Student: The target is a restriction endonuclease from Gammaproteobacteria: MTVSPIDSMAQAAGYSMQDIFSACPDIMEQLARQRPLSYDAFVSQIDKDLNKIISITESGRQHHYEKGEDAITEHLIVQLKQKYPSVHHDAQNGGHCDIYIEVTGSSGDLYKWVMEAKLWNGFDYVYGGLEDQLLGSYAMGGANNCKGGMIFYSKLQNGASYAMSEWETGLVAKSIAVNNKTSDGLRFATEHKLNGGMGADFSVNHYCVDLYHGPTKAKLAKAAEDKRKRLETKIRAELATKSKSQRK

The starting minibinder is: SKKKEFRKAFKEFIPLLKDATEWFKKNFGSVPVDLVLDPKNSPHMKKLPKKMRKKLEKILKKVEKLSKEVQ

Here is the predicted structure of the unmutated complex.
């Protein structure tokens, strides 16, 4: 860690840099984002930020439920960009990595993190994103670019826990062990060996976003009844017009 | 003594730095790390409201002057 001009004066005045950081809101998180001390610290802060963004997104699920995969991903990118200016949507050659973040750490090393985003449309669809895109095209096993994520959006009435259970079951069926599973079952990690044995295994954190938003049964029944009435009116008008035409 | 005066000035500097970082969080959503680590040379200093910037620059100059006199 490079000694800052403030550090020297603080020490001479009897203060630690920790005293200064404690006075300034969010400075430790911003240091972890902009000047991470290690690759693990960089990735750990991304995990924390993603969990907060997911929570915010789930709180506004009524605004996202009707969106497609790309539109939901763009919403996440906008929020990530506030904390990670380098974040890019489709920033990879070949157009196959949805979210890409890099930063130069305190040591001068370049840290890279990549994530693939999918709408939950069954195991095979999401697994194609993991295997062919994330692991097959963008994953690297270098010490500073060996971690990434999979995020998928569930619109299922059964909830995100059901989607994550199906995802875990399918991964186990592919002989991929799940670790670091949270008690709610909505987060876990997997480890992957990359072709060519290029150093560290590639670690993937898995996130499910719960975007189910459904009207009440009463609202659904009223909407169906209103639609039926409009259709009946349209059909009656068409038949009346057709009947006039045929009589002539 | 100059050492006591320096410590008093630095103690006054900290809440002004805190105010500046709070302003950035409120208005820009994040705190610029360079403003905390090296405020004199931070390009973010110029983005602060004039009154806040002047107070912070004034106390920073005082702290730097006293720091040299104590060393």
């Amino acid at each position: 860690m490079t000694v800052s001009p403030i550090d020297s004066m603080a020490q001479a005045a009897g203060y630690s840099m920790q005293d200064i950081f404690s006075a300034c809101p969010d400075i430790m998180e911003q240091l972890a984002r902009q000047r991470p001390l290690s690759y693990d610290a960089f990735v750990s802060q991304i995990d924390k930020d993603l969990n907060k963004i997911i929570s915010i997104t789930e709180s506004g699920r009524q605004h996202h439920y009707e969106k497609g995969e790309d539109a939901i991903t763009e919403h996440l990118i906008v929020q990530l960009k506030q904390k990670y200016p380098s974040v890019h949507h489709d920033a990879q050659n070949g157009g196959h990595c949805d979210i890409y973040i890099e930063v130069t750490g305190s040591s001068g090393d370049l840290y890279k993190w990549v994530m693939e985003a999918k709408l939950w449309n069954g195991f095979d669809y999401v697994y194609g994103g993991l295997e062919d895109q994330l692991l097959g095209s963008y994953a690297m096993g270098g010490a500073n670019n060996c971690k990434g994520g999979m995020i998928f959006y569930s619109k299922l009435q059964n909830g995100a826990s059901y989607a994550m259970s199906e995802w875990e079951t399918g991964l186990v069926a592919k002989s991929i062990a799940v670790n670091n599973k949270t008690s709610d079952g909505l987060r876990f990690a997997t480890e992957h060996k990359l072709n060519g044995g290029m150093g560290a295994d590639f670690s993937v954190n898995h996130y499910c976003v719960d975007l189910y938003h459904g009207p009440t049964k009463a609202k659904l029944a009223k909407a169906a009844e209103d639609k039926r009435k409009r259709l009946e009116t349209k059909i009656r008008a068409e038949l009346a017009t057709k009947s006039k035409s045929q009589r002539k | 003594s100059k050492k006591k005066e320096f410590r008093k000035a630095f103690k006054e500097f900290i809440p002004l730095l805190k105010d500046a970082t709070e302003w950035f969080k409120k208005n820009f959503g994040s705190v610029p790390v360079d403003l905390v680590l090296d405020p004199k040379n931070s390009p973010h200093m110029k983005k602060l409201p004039k009154k806040m910037r002047k107070k912070l620059e004034k106390i920073l100059k005082k702290v730097e002057k006293l720091s040299k006199e104590v060393q």

All structures and outcomes here are computed predictions, and real binding may differ.

In what direction, if any, would Phe6→Leu/Asp38→Glu in the binder move binding to the target?

Tutor: Upward, by prediction, so this becomes the working design. In the first helix, the smaller Leu6 keeps target Ala12 and Ala13 but gives up Met9. Loop residue Glu38 only grazes target Pro5, which Asp38 lay against. These lost contacts don't explain the gain.

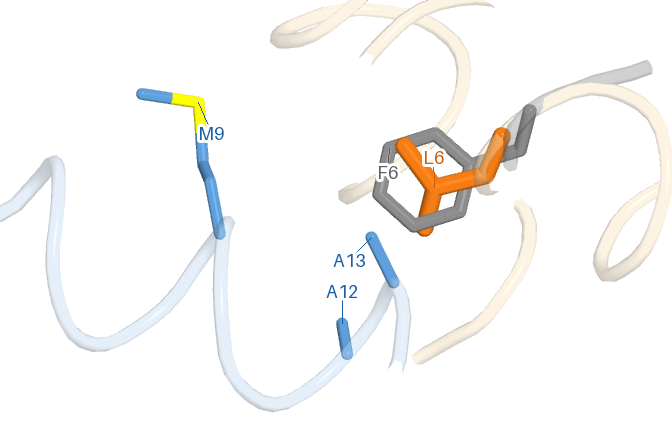
Phe6→Leu beside target Met9, Ala12 and Ala13, with the old side chain gray, the new one orange and the target blue. These views use one predicted model apiece and draw its polar contacts as dashes; the text counts only contacts that most of the models share.

Student: I'd welcome your opinion on whether Phe10→Leu/Phe13→Met pushes affinity up or down.

Tutor: Far down, with no reliable binding position predicted. Binder Phe10 touches target Ile6, Met9, Ala10, Ala13, Tyr15 and Ile20, while Phe13 also covers Ile6. Aliphatic side chains may fill this hydrophobic patch less well than rings.

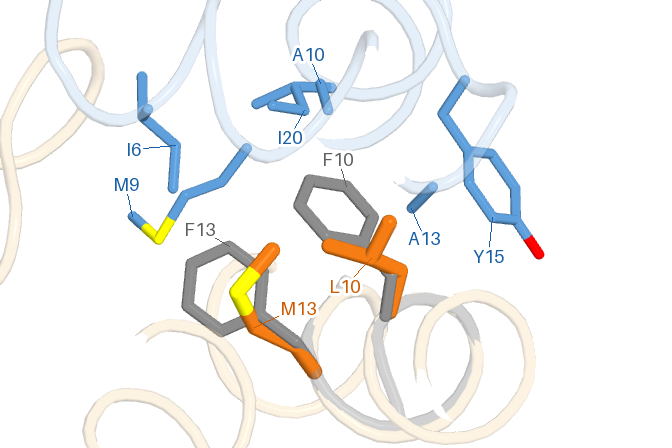
Phe10→Leu/Phe13→Met overlaid on the earlier pose, near target Ile6, Met9 and Tyr15.

Student: Would you expect Phe13→Asn/Val36→Arg to destabilise the complex?

Tutor: Yes, severely; no dependable arrangement is predicted. Binder Phe13 covers target Ile6, and Val36, in the second helix, meets target Phe21 and Ile27. Polar and charged groups probably suit these greasy surfaces poorly.

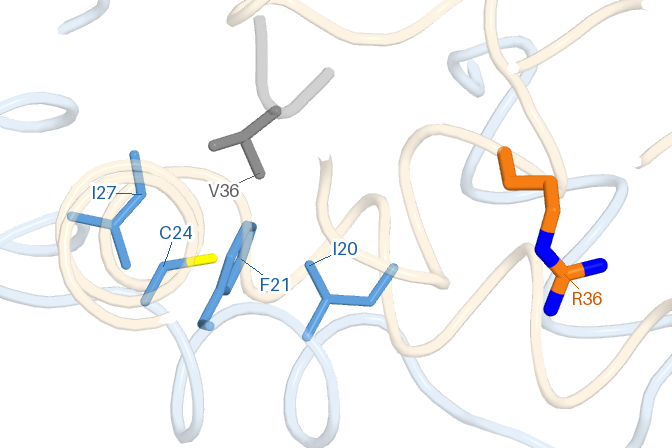
Val36→Arg overlaid on the earlier pose, near target Phe21 and Ile27.

Student: True or false: the Lys18→Met/Ser30→Leu variant binds less tightly than the working design.

Tutor: False; predicted binding is roughly equal, and neither substitution is kept. Met18 rests on target Ala23 as lysine did, and loop residue Leu30, like serine, only brushes target Gln30 and Gln82. The added hydrophobicity seems to find little to cover.

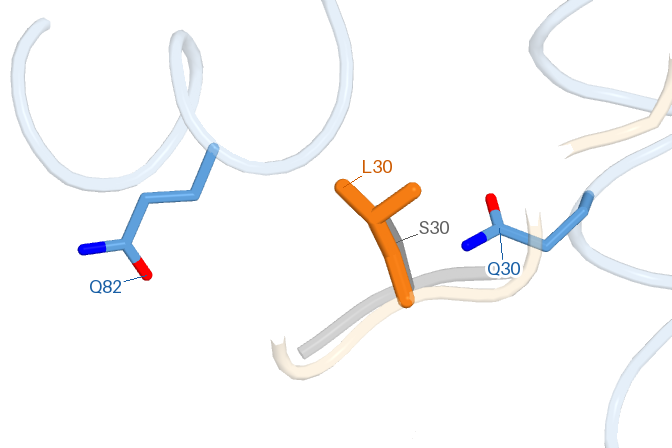
Ser30→Leu beside target Gln30 and Gln82.

Student: Which way, if any, would Val33→Tyr/Val36→Tyr move binding?

Tutor: It is predicted to stay put, so both valines remain. Tyr33 keeps target Gln30, Leu31 and Gln34. Tyr36 trades target Phe21 and Ile27 for a broader patch including Ile6, Ile20 and Leu31, with hydrogen bonds to Ser4 and Asp7. Contacts lost around target Cys24 and Pro25 may offset this.

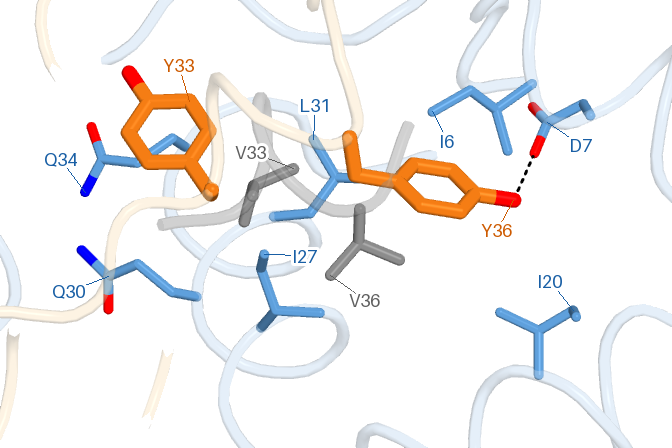
Val33→Tyr/Val36→Tyr among target Ile6, Asp7, Ile20, Leu31 and Gln34.

Student: Does Phe13→Ile/Pro39→Val push affinity up or down?

Tutor: Sharply down in the prediction, with no convincing placement. Both original residues lie against target Ile6. Losing the aromatic ring or proline's hold on the loop could disrupt that contact.

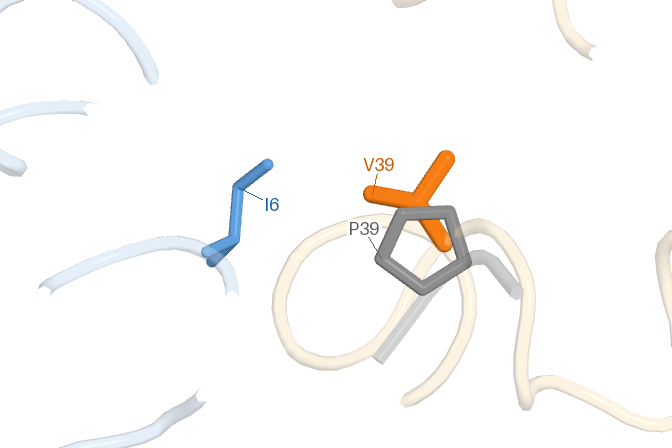
Pro39→Val overlaid on the earlier pose, beside target Ile6.

Student: Would Leu17→Tyr/Pro39→Leu destabilise the complex?

Tutor: Yes, it is predicted to be less stable. Tyr17 reaches beyond target Cys24 to Ile6 and Ile27, and Leu39 keeps Ile6. However, binder Phe13, Lys18 and Thr21 lose contacts, suggesting that the added bulk shifts the first helix.

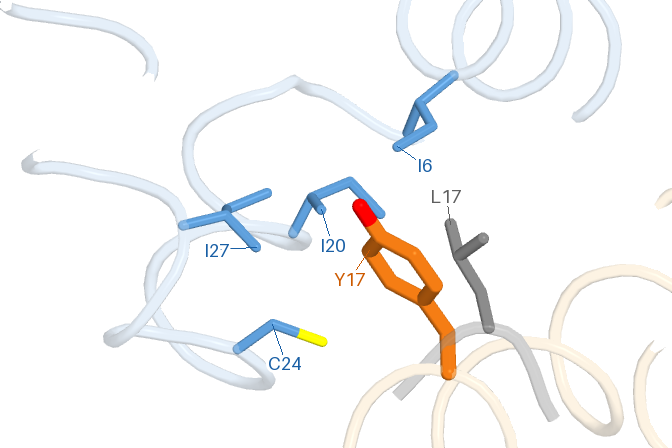
Leu17→Tyr among target Ile6, Ile20, Cys24 and Ile27.

Student: True or false: Phe10→Ile/Val36→Phe binds less tightly than the working design.

Tutor: True, far less tightly by prediction, and its placement is uncertain. Branched isoleucine may not span Phe10's patch around target Met9, Tyr15 and Ile20. Tyrosine was tolerated at binder position 36, so bulk there is a less convincing explanation.

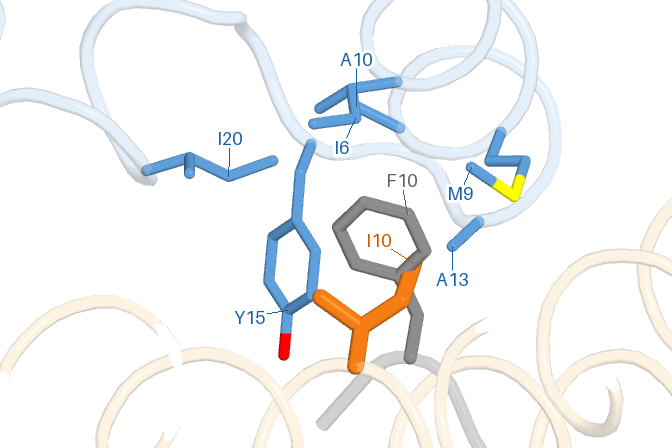
Phe10→Ile near target Met9, Tyr15 and Ile20.

Student: In what direction would Leu17→Val/Ser67→Ala move binding?

Tutor: Neither, according to the prediction, so they are set aside. The shorter Val17 only skims target Ile20 and Cys24, where leucine pressed on Cys24. In the fourth helix, Ala67 keeps target Met9, so serine's hydroxyl appears dispensable.

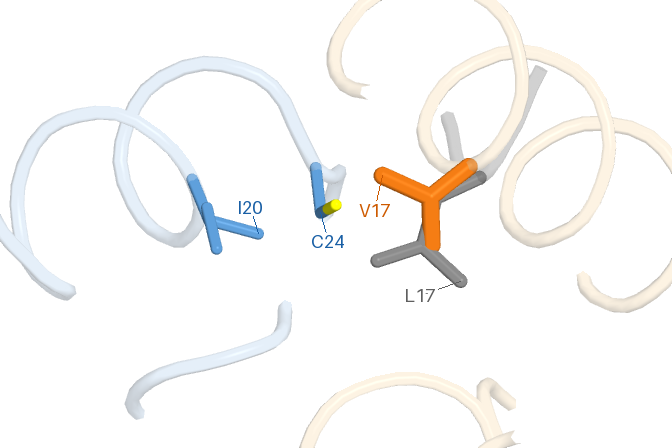
Leu17→Val beside target Ile20 and Cys24.

Student: What is your opinion of Phe10→Met/Leu17→Asn: affinity up or down?

Tutor: Steeply down, with no trustworthy complex predicted. Flexible methionine replaces the ring in the target's main hydrophobic patch, and polar asparagine replaces the leucine against target Cys24. Either could be costly.

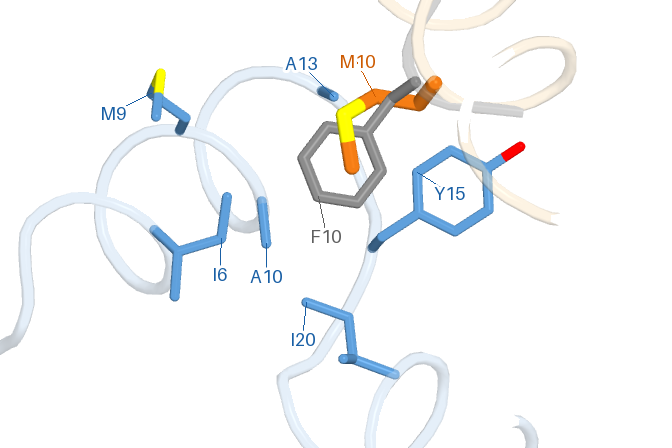
Phe10→Met overlaid on the earlier pose, near target Met9, Tyr15 and Ile20.

Student: Would you expect Arg7→Gln/Phe10→Tyr to destabilise the complex?

Tutor: No, predicted stability stays about the same, and the working design stands. Gln7 keeps arginine's hydrogen bond to the target's Ala13 backbone but loses the one to Gly14. Tyr10 holds target Ala10, Tyr15 and Ile20 while releasing Ile6, Met9 and Ala13. Compared with leucine, isoleucine and methionine, this suggests the ring matters.

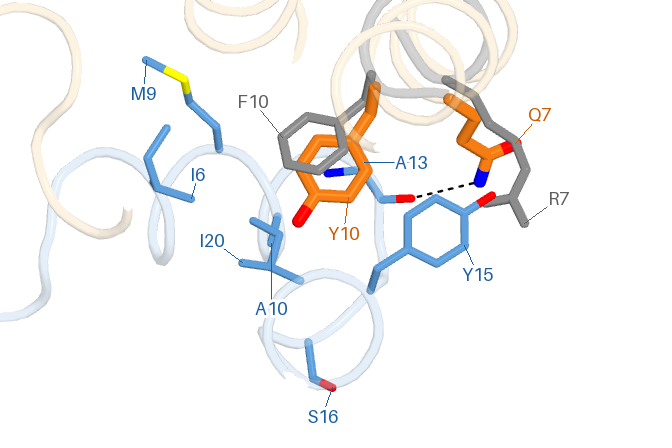
Arg7→Gln/Phe10→Tyr near target Ala10, Ala13, Tyr15 and Ile20.

Student: True or false: Lys11→Tyr/Leu60→Ala binds less tightly than the working design.

Tutor: True, as modelled. Tyr11, like lysine, hardly meets target Tyr15, and Ala60 loses leucine's faint contact with target Ile6 and Met9. Such marginal contacts explain little; perhaps Leu60 supports the binder's own core.

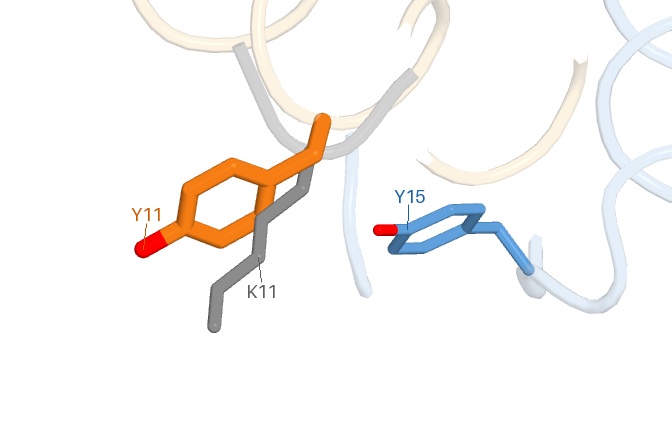
Lys11→Tyr beside target Tyr15.

Student: Where would Glu38→Pro/Ser67→Glu move binding?

Tutor: Far downward, by prediction. Pro38 sits closer to target Pro5, and Glu67 keeps target Met9 while adding a hydrogen bond to Ser8. But the binder's first helix loses contacts with target Ala23 and Pro25. A stiffer loop or the new charge might shift the fit.

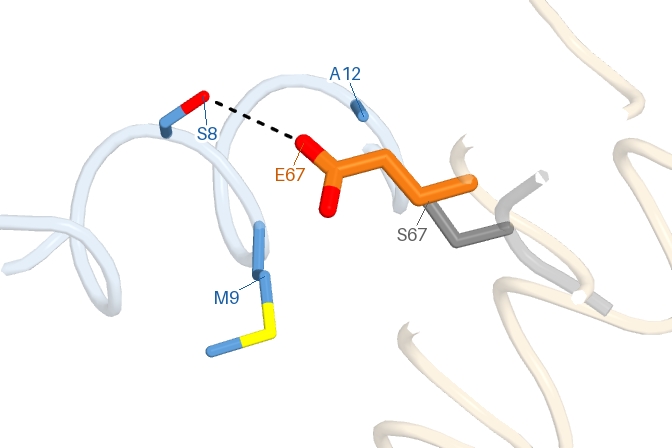
Ser67→Glu beside target Ser8, Met9 and Ala12.

Student: Does Val33→Ile/Leu37→Tyr raise or lower affinity?

Tutor: It lowers predicted affinity. Ile33 keeps valine's partners, and Tyr37 extends from target Phe21 to Met1, Ser4, Met17 and Leu31. Meanwhile binder Glu22, Lys25 and Val31 all leave target Pro25, possibly outweighing the wider reach.

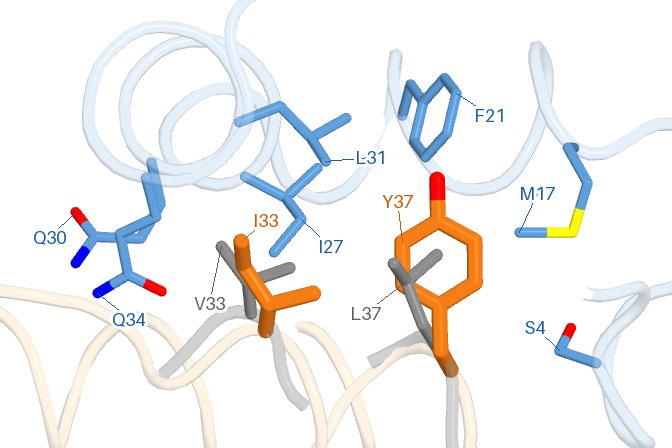
Val33→Ile/Leu37→Tyr near target Met17, Phe21, Leu31 and Gln34.

Student: Would Lys11→Arg/Val36→Glu destabilise the complex?

Tutor: Yes, greatly; the prediction finds no credible docking. Arg11 conserves the charge at a position scarcely touching target Tyr15. The likelier cause is Glu36, which would bring a carboxylate against the target's hydrophobic Phe21 and Ile27.

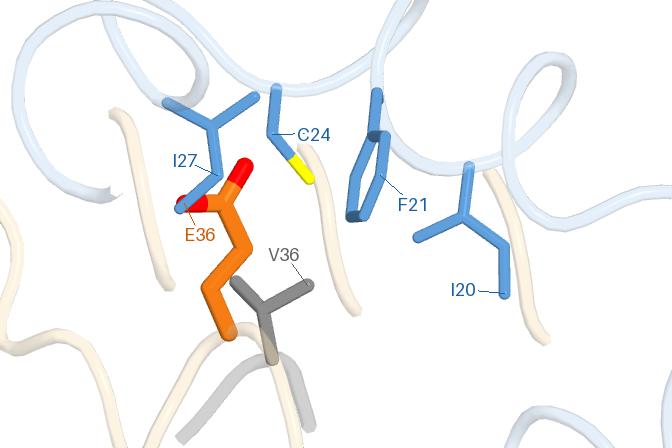
Val36→Glu overlaid on the earlier pose, near target Phe21 and Ile27.

Student: True or false: Val31→Tyr/Glu38→Asp binds less tightly than the working design.

Tutor: False; it is predicted to bind more tightly, and both substitutions are kept. Loop residue Val31 touched target Pro25 and made a backbone hydrogen bond to Gln30. Tyr31 lies across target Pro25, Ile27 and Gln30, hydrogen-bonds to Pro25's backbone, and makes a backbone hydrogen bond to Gln34. A ring with a polar tip plausibly suits this mixed surface, though the restored Asp38 also regains target Pro5 and may contribute.

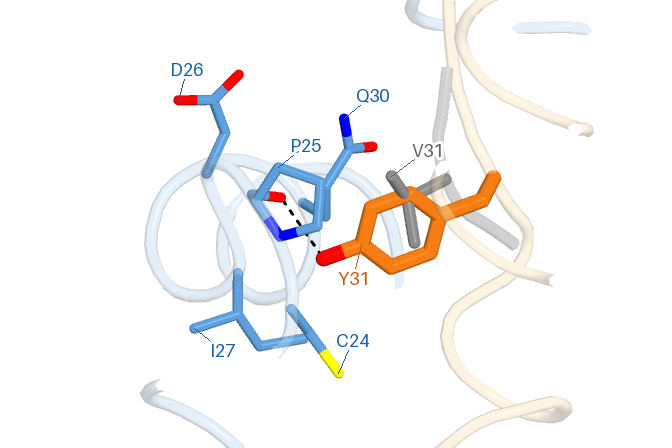
Val31→Tyr beside target Pro25, Ile27 and Gln30.

Student: Which design is best overall?

Tutor: That one. It differs from the start by Phe6→Leu/Val31→Tyr and is predicted to bind far better: SKKKELRKAFKEFIPLLKDATEWFKKNFGSYPVDLVLDPKNSPHMKKLPKKMRKKLEKILKKVEKLSKEVQ

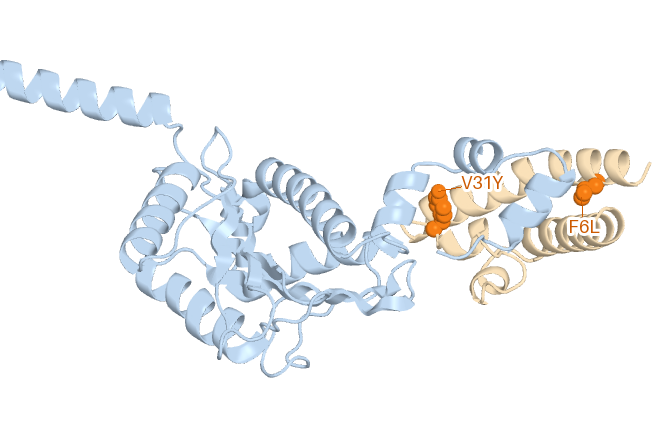
The final complex, with the target pale blue, the binder pale orange and side chains that differ from the start as orange spheres.

Student: What does this target want from a binder?

Tutor: The predictions favor an aromatic ring at binder position 10, in the patch around target Met9, Tyr15 and Ile20, with Phe13 and Pro39 covering target Ile6. They favor uncharged, largely hydrophobic residues at 33, 36 and 37, along target Phe21, Ile27 and Leu31. The best design adds Leu6 against target Ala12 and Ala13, and Tyr31 against target Pro25.

They disfavor losing the rings at 10 or 13, placing a charge at 36, and adding bulk that costs contacts around target Ala23 to Pro25. Because the substitutions came in pairs, each preference remains an inference.